# Mutations in a nanobody against a CENP-V/GFA domain protein

The site on this CENP-V/GFA domain-containing protein from Hyphomicrobiales poses a mixed chemical problem. Aliphatic and aromatic side chains on its strands lie beside polar loops rich in acidic residues, so a binder must cover nonpolar surface without stranding polar groups. All structures and binding changes described here are computational predictions, unconfirmed by measurement.

Target sequence: MTMKKGKCLCGYIVFEVQANPIYMVNCFCRDCQIVSGSQFYGAYGVTLNSGIKNLSNEPSSYKVISDSGRENTRKFCPKCGSRVWAEIPDLNLASVSGFALEDRSHFKPTINYHIKQAPKWCLIDKKMTSYEEQEVLATDQSD

Starting nanobody: QVQLQESGGGLVQAGGSLRLSCAASGNSISNLAMGWYRQAPGKEREFVAAILLANITNYADSVKGRFTISRDNAKNTVYLQMNSLKPEDTAVYYCASLGKKYWGQGTQVTVSS

Predicted structure:
């Protein structure tokens, strides 16, 4: 297990990834496009409770609560705006921005989610496993 | 419309094993992220394990290394293999979609010391 440092663009937020990744995925869903400003959000997934440690200032937060009550709290730098990670406590997951890692060679995604939502001009790496969609995570309604 | 039915709970000695099953009916769950949650008396329901597409799995720290989530899409079923059980694992275990839209009725697991 190798500790990996990450930071926002300006260095105001510095953190450490303290666990092996559970997943490395590129998510092409529309929300991920908006939050990243790109074709996809590069997600480096680790266990929330033990996999990430903030080493610096507190990031700003934007929380979305799905109709079913699942929280997704997006963390970003209040000074430069860089997205650094998201917290999904219901799954014990922290979804770290793979591009916020200081040594980006550690971000080697193997899976594409939601390629149906990818812009038509986007080239999808044929070496990666791709899913057209991953149904039923963000929009579930339950009583 | 999906209905989830858990089975496989029961009374077991500490150190023992149980395998919980979550059979789905109505529609396929093959494209759903699925999970197990548990609730002990007087406590809030807590996350136990999740299985996502591409069989990506994650666990609560308290069960990692002892529990294994899996699924069989041909049988429309999710499993939780529980090994090295401890009295603190005593709870009602619920199968659910991770969007929390679909929940099972729960199955009791009791681990005696």
């Amino acid at each position: 297990m190798t500790m990996k440092k990450g930071k926002c663009l300006c260095g105001y937020i510095v953190f450490e990834v303290q666990a092996n990744p559970i997943y490395m995925v590129n998510c092409f869903c529309r929300d991920c496009q908006i939050v990243s400003g790109s074709q996809f959000y590069g997600a480096y997934g680790v266990t929330l409770n033990s996999g990430i440690k903030n080493l610096s200032n507190e990031p700003s937060s934007y929380k979305v609560i799905s109709d079913s009550g699942r929280e997704n709290t997006r963390k970003f730098c209040p000074k430069c705006g860089s997205r650094v990670w998201a917290e999904i406590p219901d799954l014990n997951l922290a979804s770290v921005s793979g591009f916020a890692l200081e040594d980006r060679s550690h971000f080697k995604p193997t899976i594409n989610y939601h390629i149906k939502q990818a812009p038509k001009w986007c080239l999808i790496d044929k070496k990666m496993t791709s899913y057209e969609e991953q149904e039923v995570l963000a929009t579930d309604q339950s009583d | 419309q999906v209905q989830l039915q858990e089975s496989g709970g029961g009374l077991v000695q500490a150190g023992g094993s149980l395998r919980l099953s979550c059979a789905a009916s109505g529609n396929s769950i093959s494209n759903l992220a699925m999970g197990w949650y548990r609730q002990a008396p007087g406590k809030e329901r807590e996350f136990v394990a999740a299985i996502l597409l591409a069989n990506i799995t994650n666990y609560a720290d308290s069960v990692k290394g002892r529990f294994t989530i899996s699924r069989d899409n041909a049988k429309n079923t999710v499993y939780l293999q529980m090994n090295s059980l401890k009295p603190e694992d005593t709870a009602v275990y619920y199968c659910a979609s991770l969007g929390k839209k679909y929940w099972g009725q729960g199955t009791q697991v009791t681990v005696s010391s």

Numbering is sequential along each chain and follows no antibody scheme. Each trial mutates the incumbent, the best nanobody so far, and is compared with it.

## CDR3 and the target's polar surface

Trial 1 changes K to N at position 101 and is predicted to bind about as well as the starting design, which stays the incumbent. The lysine only grazes target D140, whereas the asparagine rests against target S68. Binder K100 meanwhile loses its salt bridge to target D90, so gain and loss may cancel.

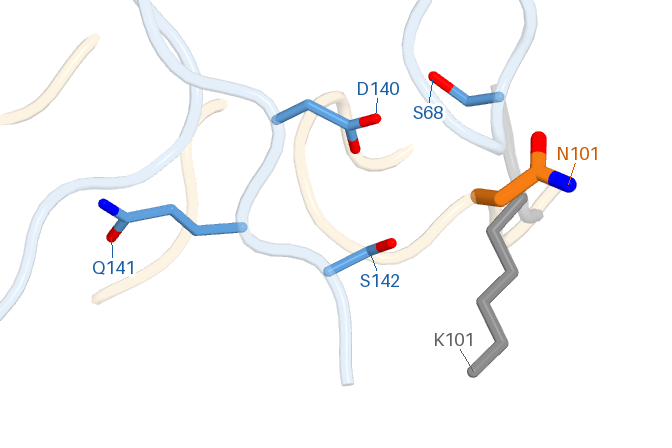
K to N at position 101 near target S68 and D140, with the old side chain gray, the new one orange and target residues blue. Each close-up shows one of several predicted models, with close polar atoms joined by dashes; the text goes by what most predictions agree on, which may be fewer bonds.

In trial 2, L to I at position 98 is expected to make little difference and is not kept. Both isomers pack against target L91. The backbone hydrogen bond to target R70 disappears, while binder framework residue Y37 gains one to the backbone of target D90.

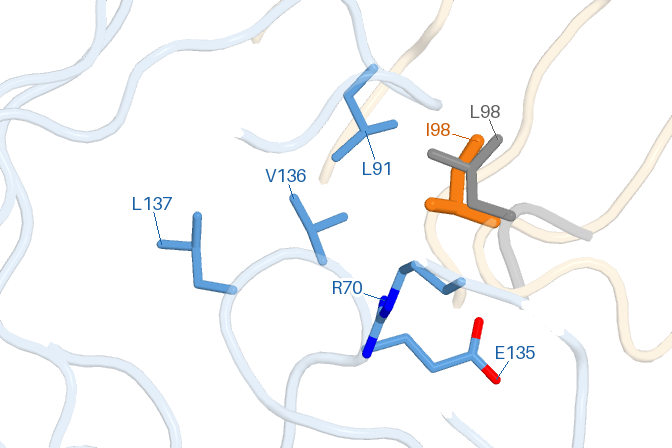
L to I at position 98, with target R70 and L91.

Trial 3, K to Y at position 100, leaves predicted binding level and the incumbent in place. The tyrosine trades the salt bridge with target D90 for a hydrogen bond and adds packing on target S68, while binder L53 picks up target E135. A positive charge appears dispensable here.

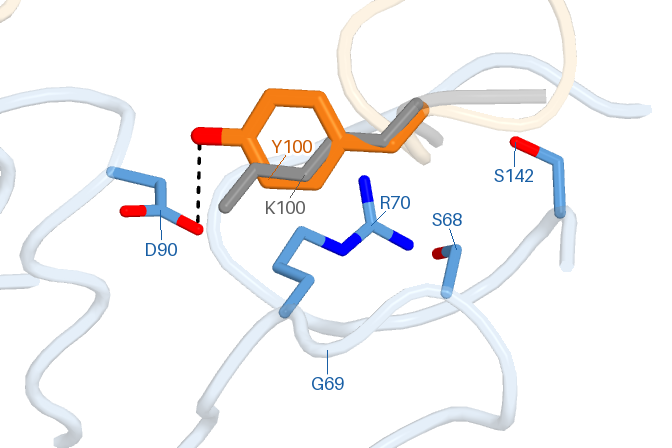
K to Y at position 100, with target S68, R70 and D90.

## The margins of CDR2 and CDR1

T to M at position 57, in trial 4, is expected neither to help nor to hurt and is dropped. Either CDR2 side chain merely brushes target I22, so the longer methionine finds little to cover.

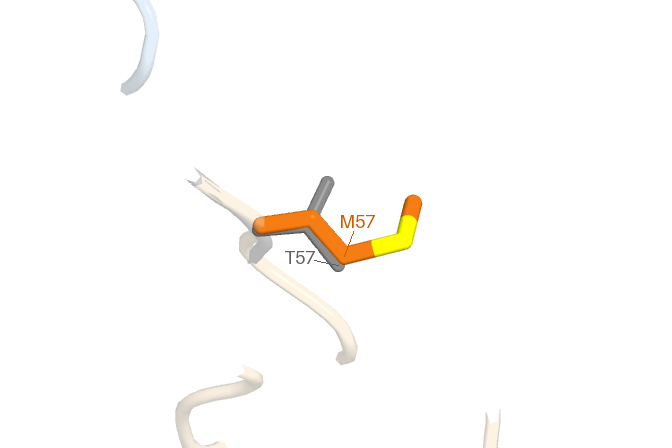
T to M at position 57, with no target residue close enough to draw.

Trial 5 pairs N to D at position 31 with L to F at position 32, and predicted binding is again similar. The original CDR1 residues skim target E135, and their replacements hold no steady contact. New packing of binder L52 on target V136 and binder L98 on target R70 brings no net benefit, and neither mutation is retained.

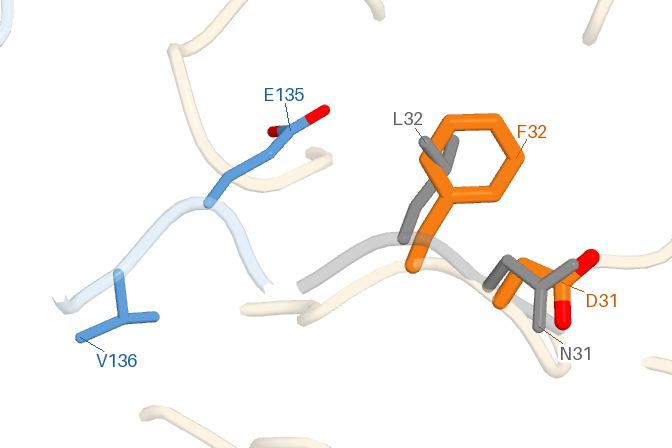
N to D at position 31 and L to F at position 32, with target E135 and V136.

## CDR2 on the target's strands, and surrounding positions

Trial 6 combines N to F at position 58 with L to F at position 98. It is predicted to bind worse and is rejected, with no reliable pose to inspect. In the incumbent, binder N58 packs on target I22 and L93 and hydrogen bonds to target T47 and the backbone of L91 and N92. A phenyl ring cannot supply those bonds, a plausible cause, although added bulk at position 98 may contribute.

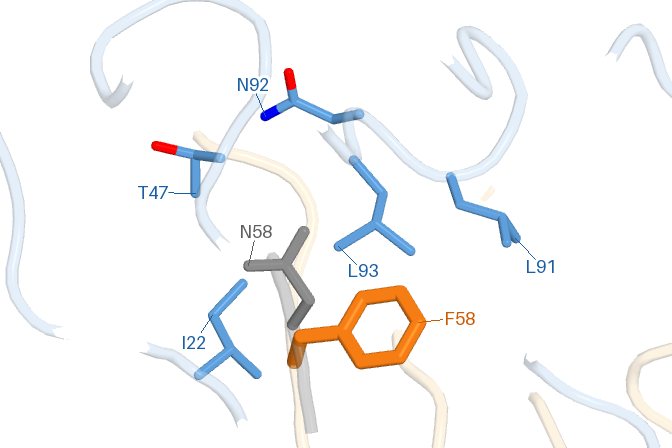
N to F at position 58, with target I22, T47, L91, N92 and L93.

Trial 7 introduces I to F at position 56 and Y to R at position 102. The pair is expected to help and becomes the incumbent. The phenylalanine keeps the isoleucine's packing on target Y23 and I111 and extends it to I22, as suits a broad ring on a nonpolar patch. Neither residue at position 102, in CDR3, touches the target steadily. At target D90, binder Y37 gains a hydrogen bond to the backbone, while binder F47 loses its packing and K100 its salt bridge. This trial cannot divide the credit between the mutations.

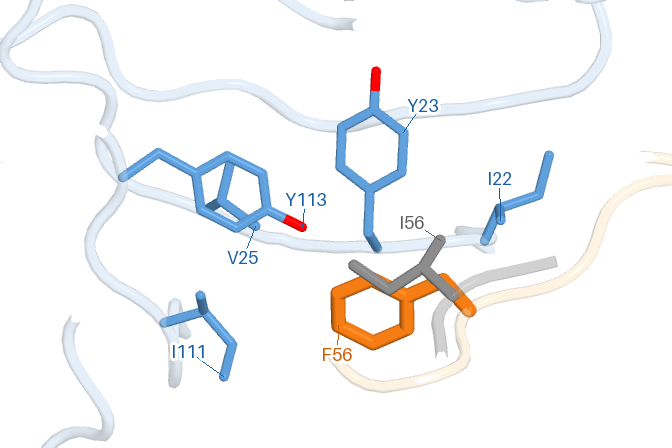
I to F at position 56, with target I22, Y23, V25 and I111.

In trial 8, L to Y at position 52 is predicted to bind far worse and is discarded. The leucine packs against target Y23 and V136, whereas the tyrosine variant yields no trustworthy pose. The space probably cannot accommodate a larger, rigid ring with a hydroxyl.

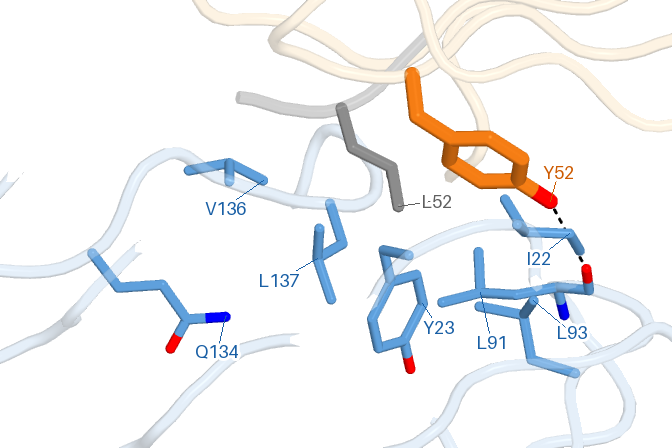
L to Y at position 52, with target Y23, L91, L93 and V136.

Trial 9 changes L to S at position 32, with essentially no predicted effect, and the incumbent stands. The leucine grazes target E135, the serine grazes E135 and V136, and binder F56 extends to target V25. This marginal CDR1 position seems indifferent to size.

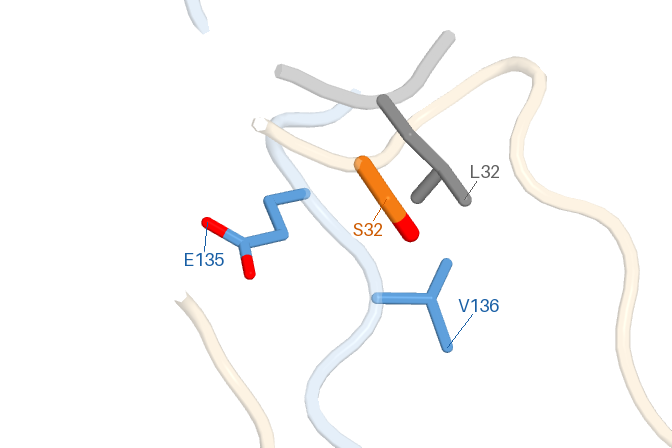
L to S at position 32, with target E135 and V136.

F to S at position 56 and T to I at position 57, together in trial 10, are expected to leave binding about the same and are not adopted. The serine gives up the ring's packing on target I22, Y23 and I111, and position 57 stays peripheral. Binder Y37 and F47 gain contacts with target D90, which may compensate. The ring is therefore not essential in this setting.

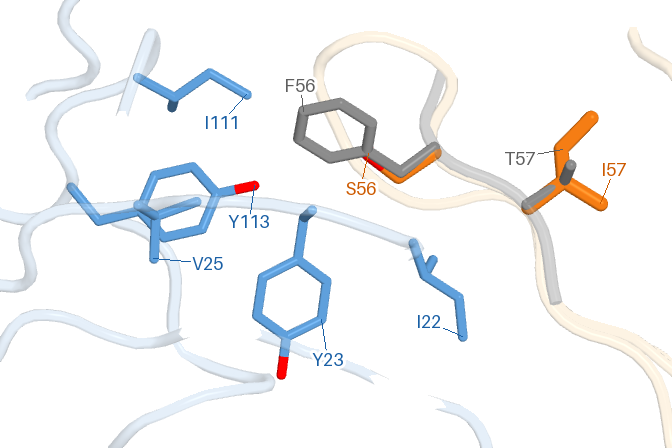
F to S at position 56 and T to I at position 57, with target I22, Y23 and I111.

## CDR1 and CDR3 beside the target's loops

Trial 11, A to S at position 33, is predicted to bind better and takes over as the incumbent. Both small CDR1 residues pack on target V136, so the direct contact does not explain the gain. Elsewhere, binder Y37 moves its hydrogen bond from the backbone of target D90 to the side chain, and both Y37 and F47 pack on that residue. The added hydroxyl may subtly alter how the nanobody sits.

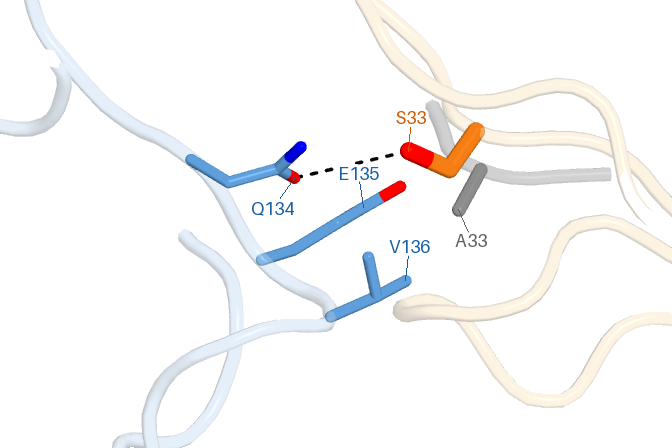
A to S at position 33, with target Q134, E135 and V136.

In trial 12, L to R at position 98 is expected to help, and it is carried forward. The leucine packs on target L91 and V136, with a backbone hydrogen bond to target R70. The pose now shifts, and the arginine hydrogen bonds to the backbone of target D67 and lies against S68. Binder S33 leaves target V136 and takes over the contacts with R70 and L91, while binder Y37 returns to the backbone of target D90. A long hydrogen bond donor apparently reaches a polar loop that leucine and isoleucine cannot engage this way.

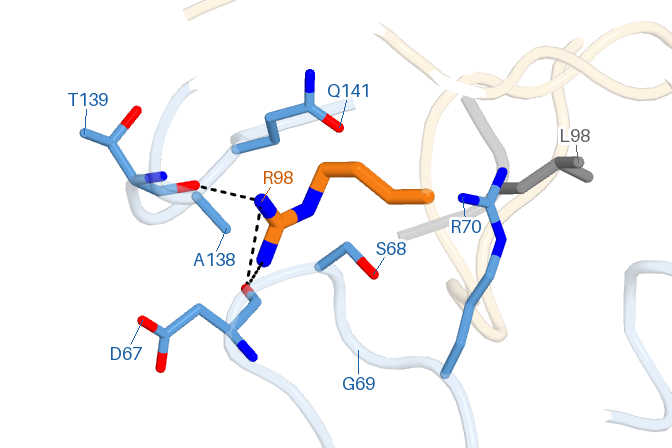
L to R at position 98, with the old binder laid onto the new pose beside target D67, S68 and R70.

## The CDR2 tip and its partners

Trial 13 combines L to P at position 53 with F to L at position 56. Predicted binding is comparable, so the incumbent remains. The proline preserves the backbone hydrogen bond and packing with target Y113 but exchanges target Y131 for Q134. Leucine at 56 keeps target Y23 and I111 while losing I22 and V25, and binder S33 adds a backbone hydrogen bond to target E135.

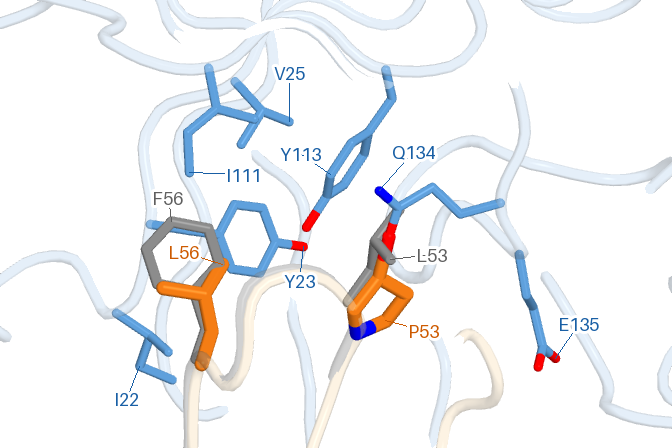
L to P at position 53 and F to L at position 56, with target Y23, I111, Y113 and Q134.

Trial 14 pairs N to D at position 31 with L to P at position 53, is expected to hurt severely, and is rejected. No dependable pose emerges. In the incumbent, binder N31 skims target Q134, E135 and V136, and binder L53 packs on target Y113 and Y131. Each mutation is tolerated in an earlier pairing, so an acid near target E135 may be costly in this pose or alongside a stiffened CDR2.

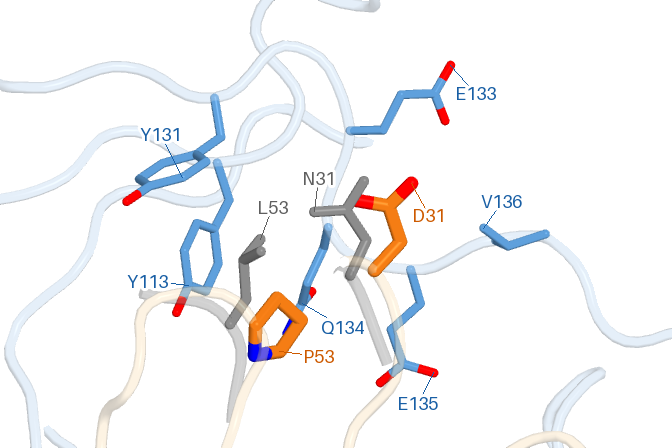
N to D at position 31 and L to P at position 53, laid onto the earlier pose beside target Y113, Y131 and E135.

## The base of CDR3

Trial 15 reverts R to Y at position 102 and is predicted to bind far worse, so the arginine stays. It only brushes target D143, and the tyrosine has no steady contact. Yet binder S33 loses its hydrogen bond to target R70, and binder R98 and G99 lose their hold on target S68. The arginine probably acts indirectly, through CDR3 conformation or attraction to the target's acidic tail.

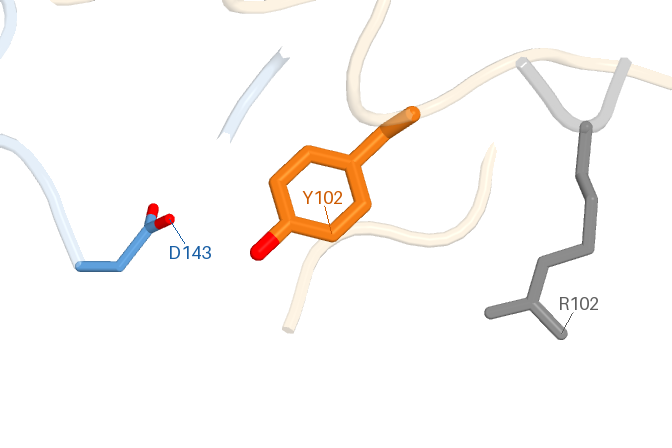
R to Y at position 102, with the old binder laid onto the new pose beside target D143.

In trial 16, N to D at position 31 accompanies R to Y at position 102. The pair is expected to hurt badly and is set aside. The aspartate grazes only target E135, the tyrosine stays unengaged, and the backbone hydrogen bonds from binder S33 to target R70 and binder G99 to target S68 again vanish. The reversion alone could account for this.

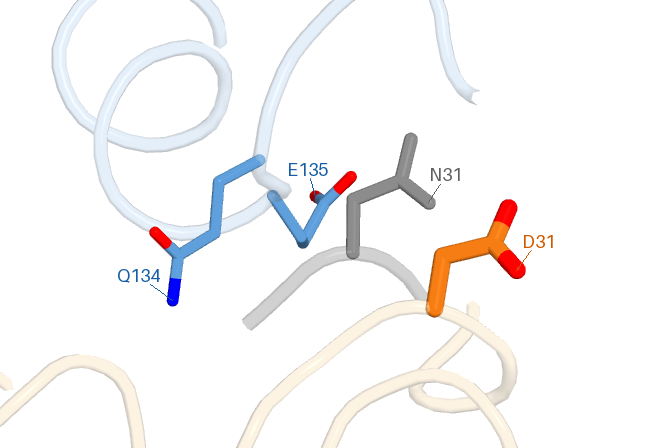
N to D at position 31, with target Q134 and E135.

Trial 17 joins L to P at position 53 with R to Y at position 102, is predicted to bind worse, and is not kept. The proline retains the backbone hydrogen bond to target Y113 but loses the packing on Y113 and Y131. The tyrosine again lacks steady contact, and the same links to target S68 and R70 break as in trial 15. The contacts do not explain why the penalty is smaller here.

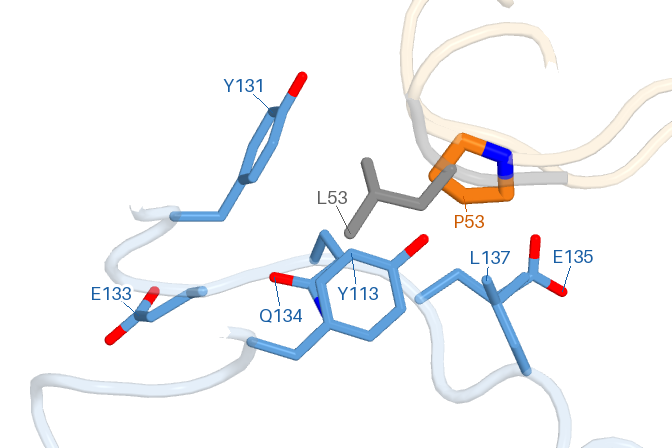
L to P at position 53, with target Y113 and Y131.

## What the target asks of a binder

The best design, from trial 12, carries S33, F56, R98 and R102 and is predicted to bind far better than the start, with a confidently modelled interface.

Final nanobody: QVQLQESGGGLVQAGGSLRLSCAASGNSISNLSMGWYRQAPGKEREFVAAILLANFTNYADSVKGRFTISRDNAKNTVYLQMNSLKPEDTAVYYCASRGKKRWGQGTQVTVSS

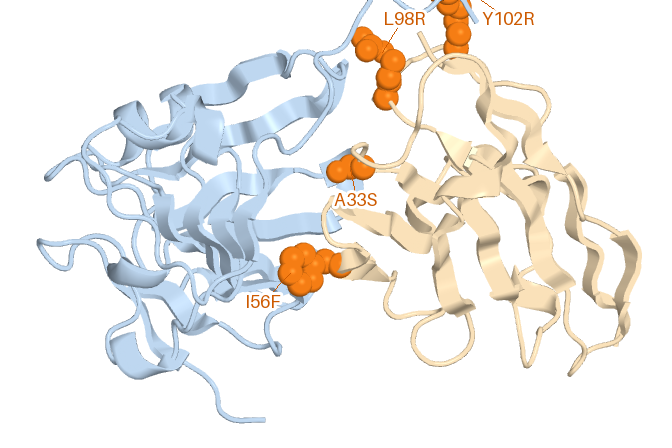
The final complex, with the target pale blue, the binder pale orange and side chains that differ from the start as orange spheres.

On the strands, the predictions favor a nonpolar CDR2 surface: binder L52 against target Y23, L91 and L93, and binder L53 and A54 against target Y131, with L53 also bonding through its backbone to target Y113. Binder F56 covers target I22, Y23, V25 and I111, though smaller residues are tolerated in the pairings tried. Binder N58 supplies an amide for the backbone of target L91 and N92, supported by framework Y37 and F47.

At the loops, the predictions favor a small polar serine at binder position 33, which bonds to target R70 and E135, and arginine at 98, which with binder G99 holds target D67 and S68. They also favor arginine at 102 despite its slight contact. Binder positions 32, 57, 100 and 101 accept the substitutions tried without benefit. The changes to avoid are tyrosine at 52 or 102, phenylalanines at 58 and 98 together, and aspartate at 31 combined with proline at 53.